Nanobody variants against a RelE/ParE family toxin

The target is a type II toxin-antitoxin system RelE/ParE family toxin from Bacillota.

Target sequence: MGYKVESTRLAGQDLDEILNYMVKELGSPSAAVDFVDEVDSCYARLAEMPEMYEPCRDIRLKALGYRRAVIKNYVMIYKVVQSISTVFILRFFYGGRDYEKLL

Starting nanobody (numbered sequentially, not by an antibody scheme): QVQLQESGGGLVQPGGSLRLSCAASGFLRSSFFMSWVRQAPGEGREWVSTIRESDGSTYYADSVKGRFTIARDNVKNTLYLLMDSLKSDDTAVYYCARIVAYGPALIYWGQGTQVTVSS

Nothing here was measured; every structure and outcome is a computed prediction.

The first trial was L106R/I107D, in the nanobody's CDR3. Leu106 lay against the target's Leu15, Val39 and Tyr43, with a backbone hydrogen bond to Asp40, while Ile107 rested on the target's Val36 and Asp40. Predicted binding was far weaker than for the starting design, and the variant could not be placed reliably. Putting charges into a largely hydrophobic patch was the likely cause, though the edits' effects could not be separated.

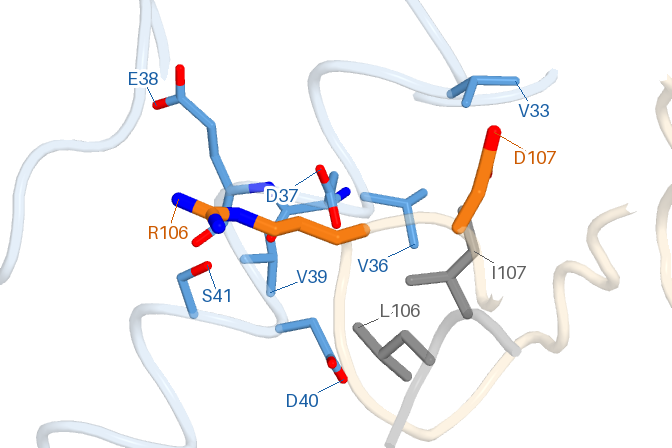
L106R/I107D laid onto the earlier design's pose near target Val36, Val39 and Asp40, with old side chains gray, new ones orange and target residues blue. Throughout, dashed lines are the polar contacts of just the one model drawn; the discussion ignores those that don't recur across predictions.

P104S changed a CDR3 proline that grazed the target's Val5 and Tyr43. It was predicted to be neutral and was not kept. Serine still brushed Val5, and the binder's framework Arg45 lost its salt bridge to target Asp34. The proline ring apparently contributed little.

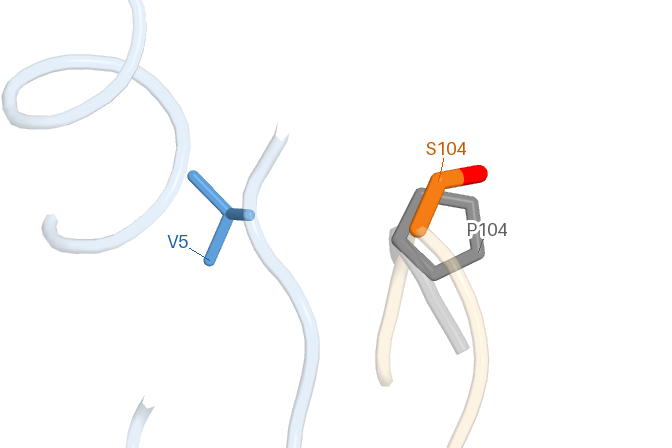
P104S beside target Val5.

In CDR2, D55W replaced an aspartate in marginal contact with the target's Lys24. Computed binding went down. No dependable pose emerged, but a bulky indole may have fitted poorly, or a weak attraction to the lysine may have been lost.

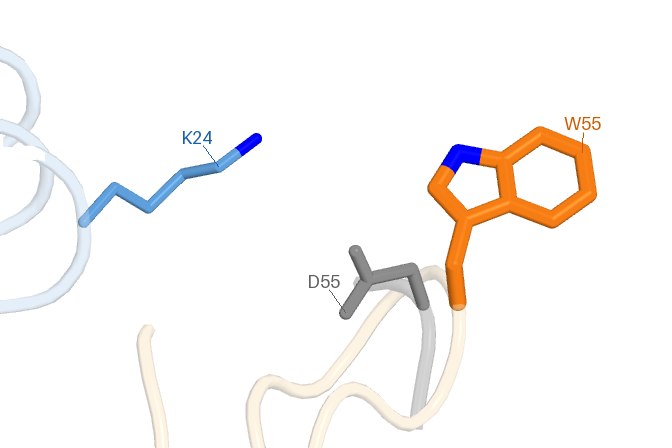
D55W beside target Lys24.

L106G removed the binder side chain that met the target's Leu15, Val39 and Tyr43. This edit was expected to hurt. The modelled arrangement was uncertain, but glycine offers no hydrophobic bulk and loosens a loop, and either could explain the loss.

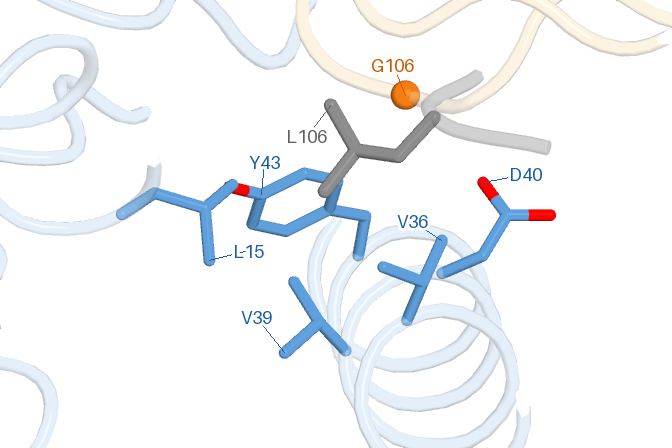
L106G with target Leu15, Val39 and Tyr43.

The next trial was F32Y/L106E. Phe32, in CDR1, sat against the target's Asp16 and Leu19, and the binder's Leu106 occupied the patch around target Val39. Computed binding dropped sharply, and there was no trustworthy pose to inspect. Glutamate among nonpolar residues and near target Asp40 seemed a poor match, although the added hydroxyl at position 32 may also have mattered.

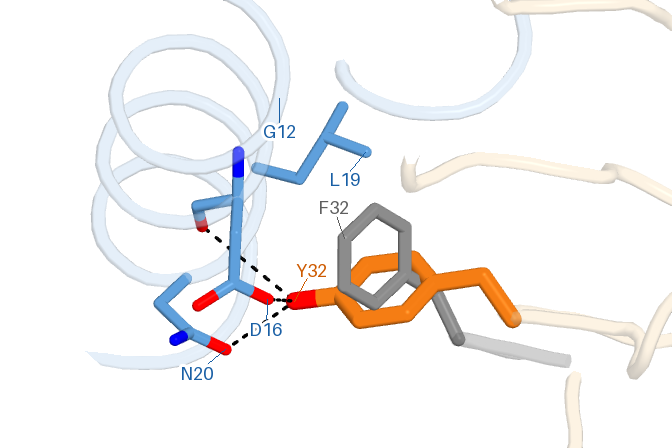
F32Y with target Asp16, Leu19 and Asn20.

I107E altered only the binder isoleucine lying on the target's Val36 and Asp40. It was predicted to be strongly deleterious. The new contacts could not be determined, but glutamate presumably gave up hydrophobic packing while bringing negative charge toward target Asp37 and Asp40.

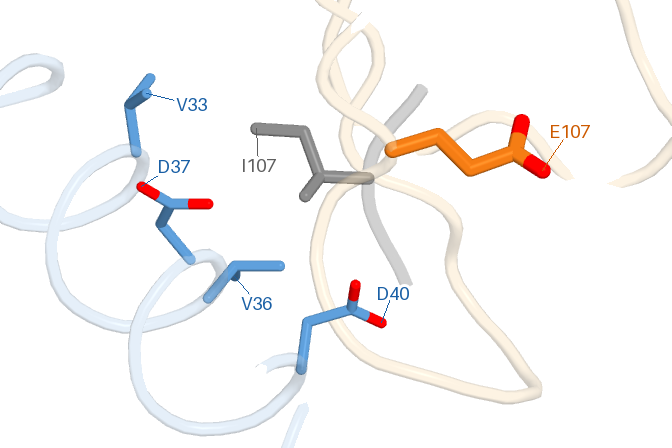
I107E laid onto the earlier design's pose near target Val36, Asp37 and Asp40.

D55N/I99T changed the binder's Asp55, just within reach of target Lys24, and its CDR3 Ile99, which contacted target Val33 and Val36. Predicted binding was much weaker, with no reliable placement. Threonine is smaller and more polar than isoleucine and may have covered the valines poorly, but this trial alone could not divide the blame.

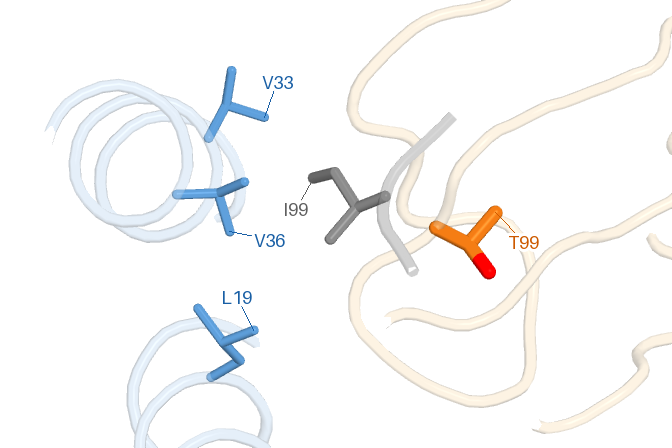
I99T with target Leu19, Val33 and Val36.

R52L replaced a CDR2 arginine that hydrogen-bonded to the target's Asn20 and lay against its similarly charged Lys24. Computed binding went up, and this variant replaced the start as the best design so far. Leucine settled on target Val23, and the binder's Phe33 took over from Ile99 in contacting target Val33. Relief of charge repulsion, along with the new packing, probably outweighed the lost hydrogen bond.

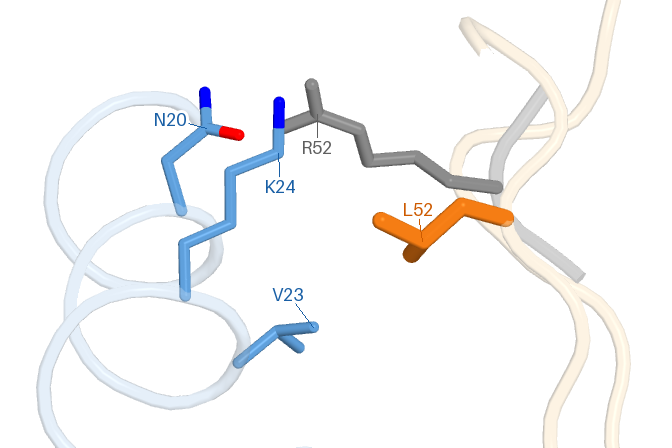
R52L with target Asn20, Val23 and Lys24.

With Leu52 carried forward, Y59F took the hydroxyl off a CDR2 tyrosine resting on the target's Val23 and Pro29. Predicted binding was essentially unchanged, so tyrosine stayed. Phenylalanine kept the same contacts, suggesting that the ring did the work.

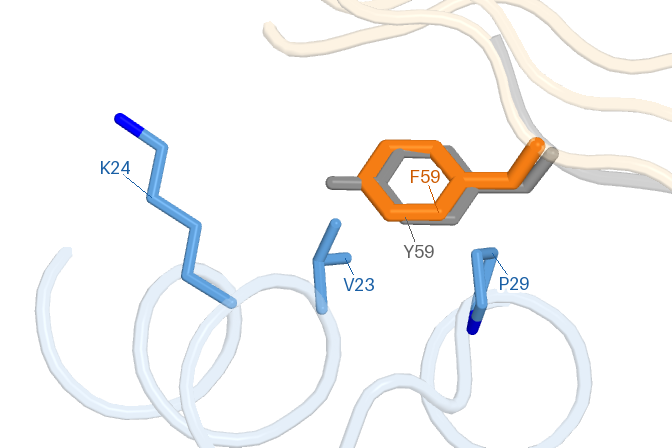
Y59F with target Val23, Lys24 and Pro29.

I99N/I107V edited two binder isoleucines that met the target's Val36, with Ile107 also reaching Asp40. The pair was expected to hurt relative to the best design so far. Val107 retained its partners, whereas Asn99 only skimmed target Leu19 and Val36. That pointed to lost packing at position 99, without ruling out a cost from the shorter valine.

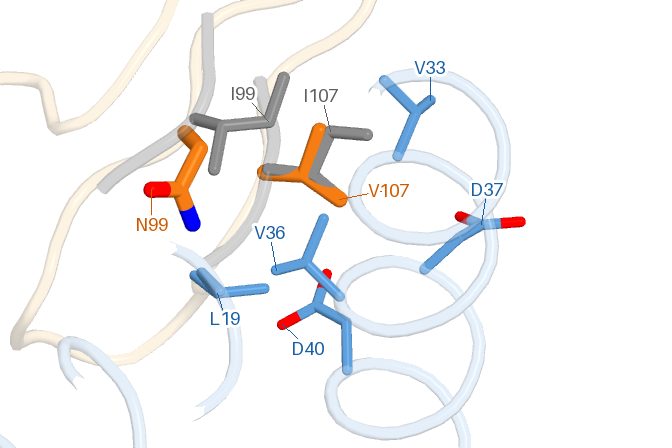
I99N/I107V with target Leu19, Val36 and Asp40.

L52D/A105R changed the CDR2 leucine on target Val23 and a CDR3 alanine that scarcely reached target Asp40. Predicted binding was stronger, and both edits were carried forward. Asp52 formed a salt bridge with target Lys24, while Arg105 lay against Asp40 and formed a salt bridge with it. Elsewhere, the binder's Phe33 shifted from target Ala32 and Val33 to Leu19, its Ile99 regained Val33, and its Trp109 hydrogen-bonded to target Asp37. Matching opposite charges was the likely benefit, but neither edit was tested alone.

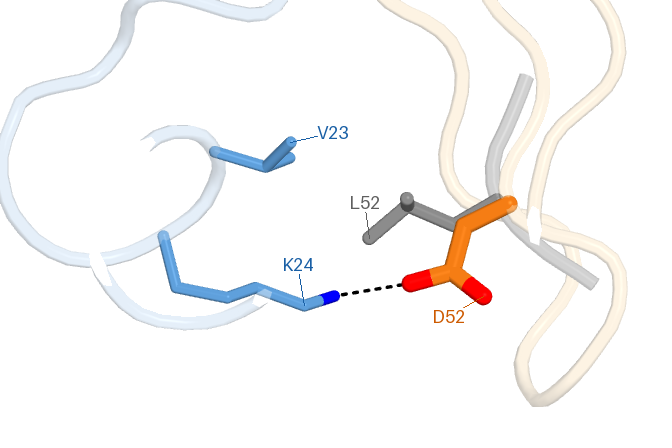
L52D with target Val23 and Lys24.

P104L returned to the binder proline, now in light contact with the target's Val5, Asp40 and Tyr43. Computed binding stayed about level, and the edit was dropped. Leucine packed against target Val5 and Glu6, and the binder's Ala101 met target Asp16. However, Arg105 lost its salt bridge, Leu106 left target Tyr43, and Ile107 traded packing against Asp40 for a backbone hydrogen bond. Gains and losses along CDR3 may have cancelled.

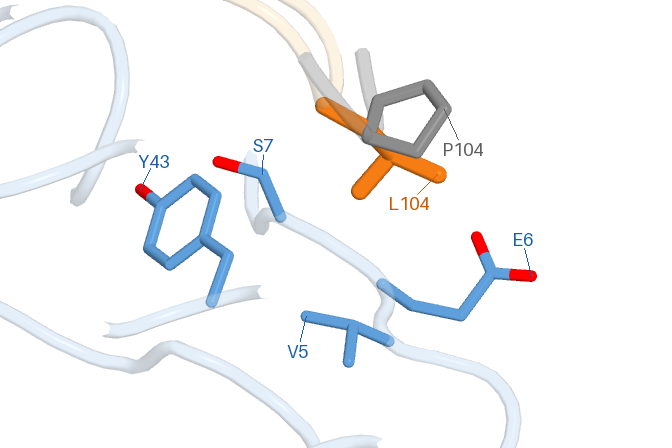
P104L with target Val5, Glu6 and Tyr43.

I107R put a positive charge where the binder's isoleucine touched target Val36, Asp37 and Asp40. Computed binding fell steeply. Arginine made a salt bridge to Asp37 and a backbone hydrogen bond to Asp40, but no longer covered Val36. Although the binder's Ala101 gained contact with target Asp16, its Arg105 lost the Asp40 salt bridge and its Trp109 lost target Val33 and Asp37. The new charge pair apparently could not repay the lost packing and disturbed neighbors.

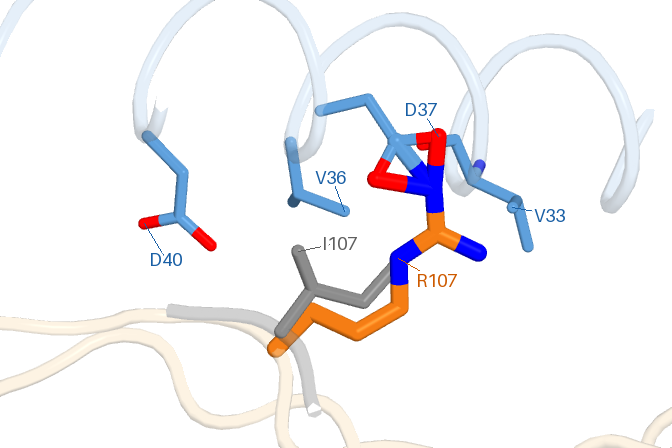
I107R with target Val33, Val36, Asp37 and Asp40.

V100I enlarged a CDR3 valine that only brushed the target's Val36. The edit was predicted to be neutral and was left out. Isoleucine found no consistent partner on the target, which probably explained the indifference.

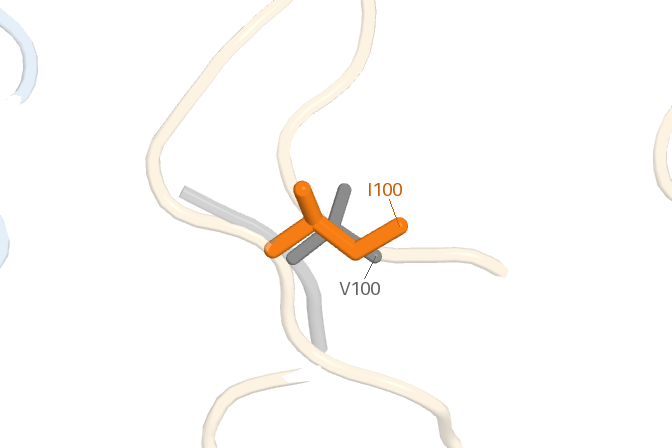
V100I, with no target residue near enough to be drawn.

D55N was then tried alone, on a design in which the binder's Asp55 formed a salt bridge with target Lys24. Predicted binding hardly moved, and aspartate stayed. Asparagine kept only glancing contact, so the bridge seemed dispensable, perhaps because the binder's Asp52 also paired with that lysine. This cast suspicion on I99T in the earlier D55N/I99T trial, although the background differed.

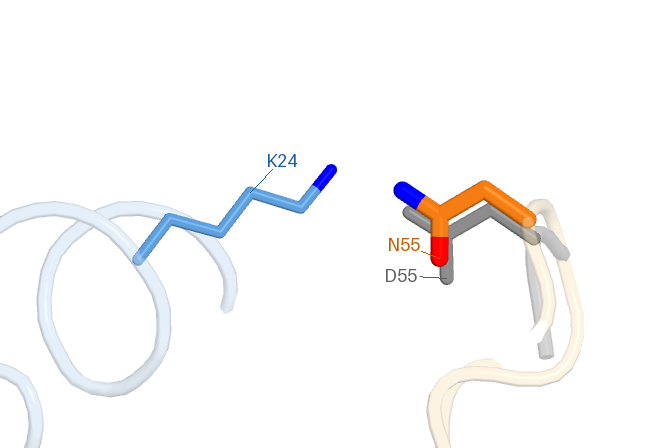
D55N beside target Lys24.

A101T replaced a CDR3 alanine sitting loosely by the target's Gly12, Leu15 and Asp16. It was expected to help, and the variant became the best design so far. Threonine packed against Leu15 and Asp16 and hydrogen-bonded to the latter. Its methyl and hydroxyl groups plausibly suited a small gap with both nonpolar and polar walls.

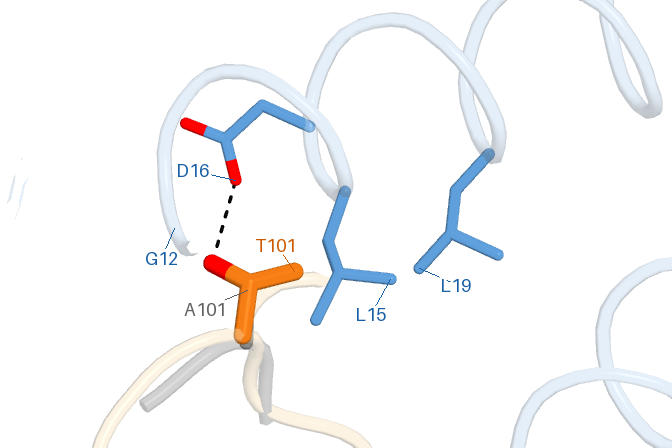
A101T with target Gly12, Leu15 and Asp16.

L106Y/I107N revisited the binder's leucine on target Leu15, Val39 and Tyr43 and its isoleucine on target Val36 and Asp40. The combination was predicted to be highly deleterious. Tyr106 kept the leucine's partners, reached Val36 and added hydrogen bonds to target Ser7 and Tyr43. Asn107 still touched Val36 and made a backbone hydrogen bond to Asp40, while the binder's Arg105 lost its salt bridge. These contacts did not readily explain so large a loss, though burying polar groups may have been costly.

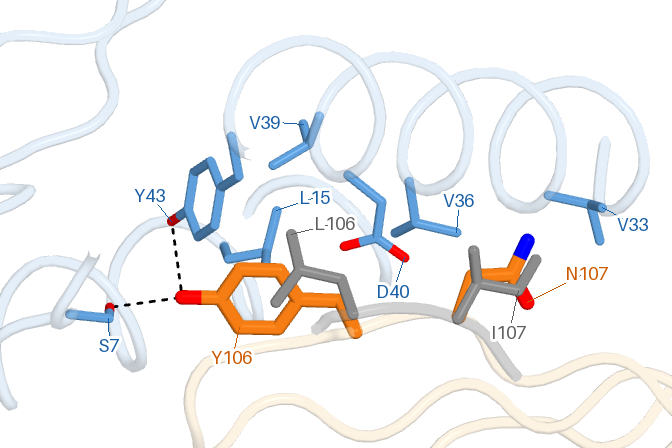
L106Y/I107N with target Ser7, Leu15, Val36, Asp40 and Tyr43.

T101Y swapped in an aromatic ring for the binder threonine that touched target Leu15 and hydrogen-bonded to Asp16. Predicted binding was weaker, so threonine remained. Tyrosine also hydrogen-bonded to Asp16 but lay on target Leu19 instead of Leu15, and the binder's Phe32 lost its packing against target Asp16, Leu19 and Asn20. The larger side chain probably crowded out Phe32.

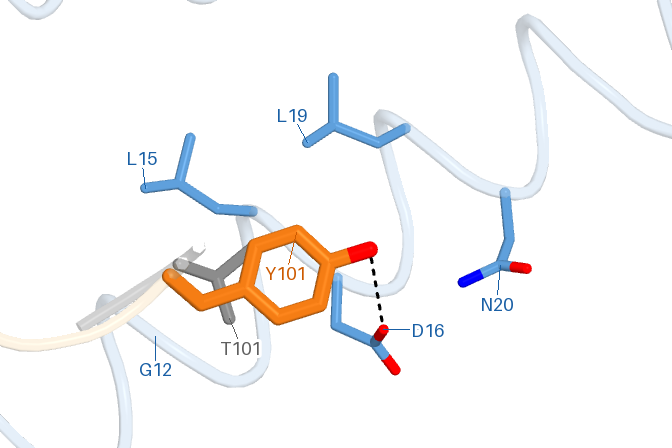
T101Y with target Leu15, Asp16, Leu19 and Asn20.

The best design overall came from the A101T trial. It differed from the start by R52D/A101T/A105R, and its predicted binding was far stronger, with a confidently modelled interface.

Final sequence: QVQLQESGGGLVQPGGSLRLSCAASGFLRSSFFMSWVRQAPGEGREWVSTIDESDGSTYYADSVKGRFTIARDNVKNTLYLLMDSLKSDDTAVYYCARIVTYGPRLIYWGQGTQVTVSS

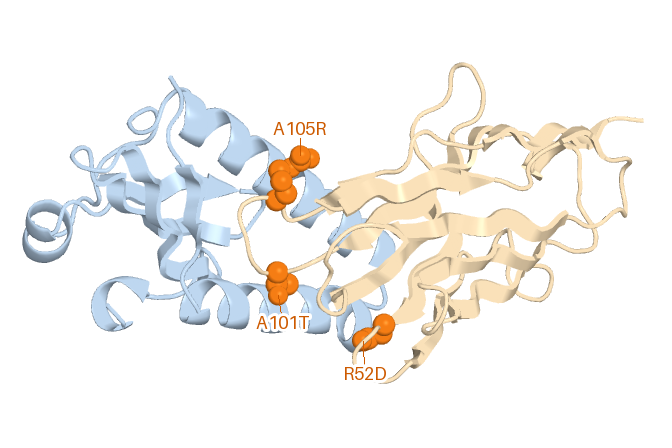
The whole final complex, with the target pale blue, the binder pale orange and the side chains that differ from the start as orange spheres.

Against this target, the predictions favored aliphatic side chains at binder positions 99, 106 and 107, covering the helical surface formed by target Leu15, Val33, Val36, Val39 and Tyr43. Binder aromatics extended the packing, with Phe32 and Phe33 around target Leu19, Trp47 and Tyr59 on target Pro29, and Trp109 on target Val33, though most of these were never varied.

Around that core, the predictions favored complementary charges, namely binder Asp52 facing target Lys24 together with binder Arg105 facing target Asp40. The unedited framework Arg45 likewise paired with target Asp34 and Asp37. Binder position 101 did best with a compact side chain able to hydrogen-bond to target Asp16, while the edits tried at 59, 100 and 104, and asparagine at 55, made little difference.

The predictions argued against a positive charge beside target Lys24, large aromatics at binder positions 55 and 101, and glycine at 106. Above all, they disfavored charged or polar replacements at 99, 106 and 107, even when these brought a new salt bridge or hydrogen bond.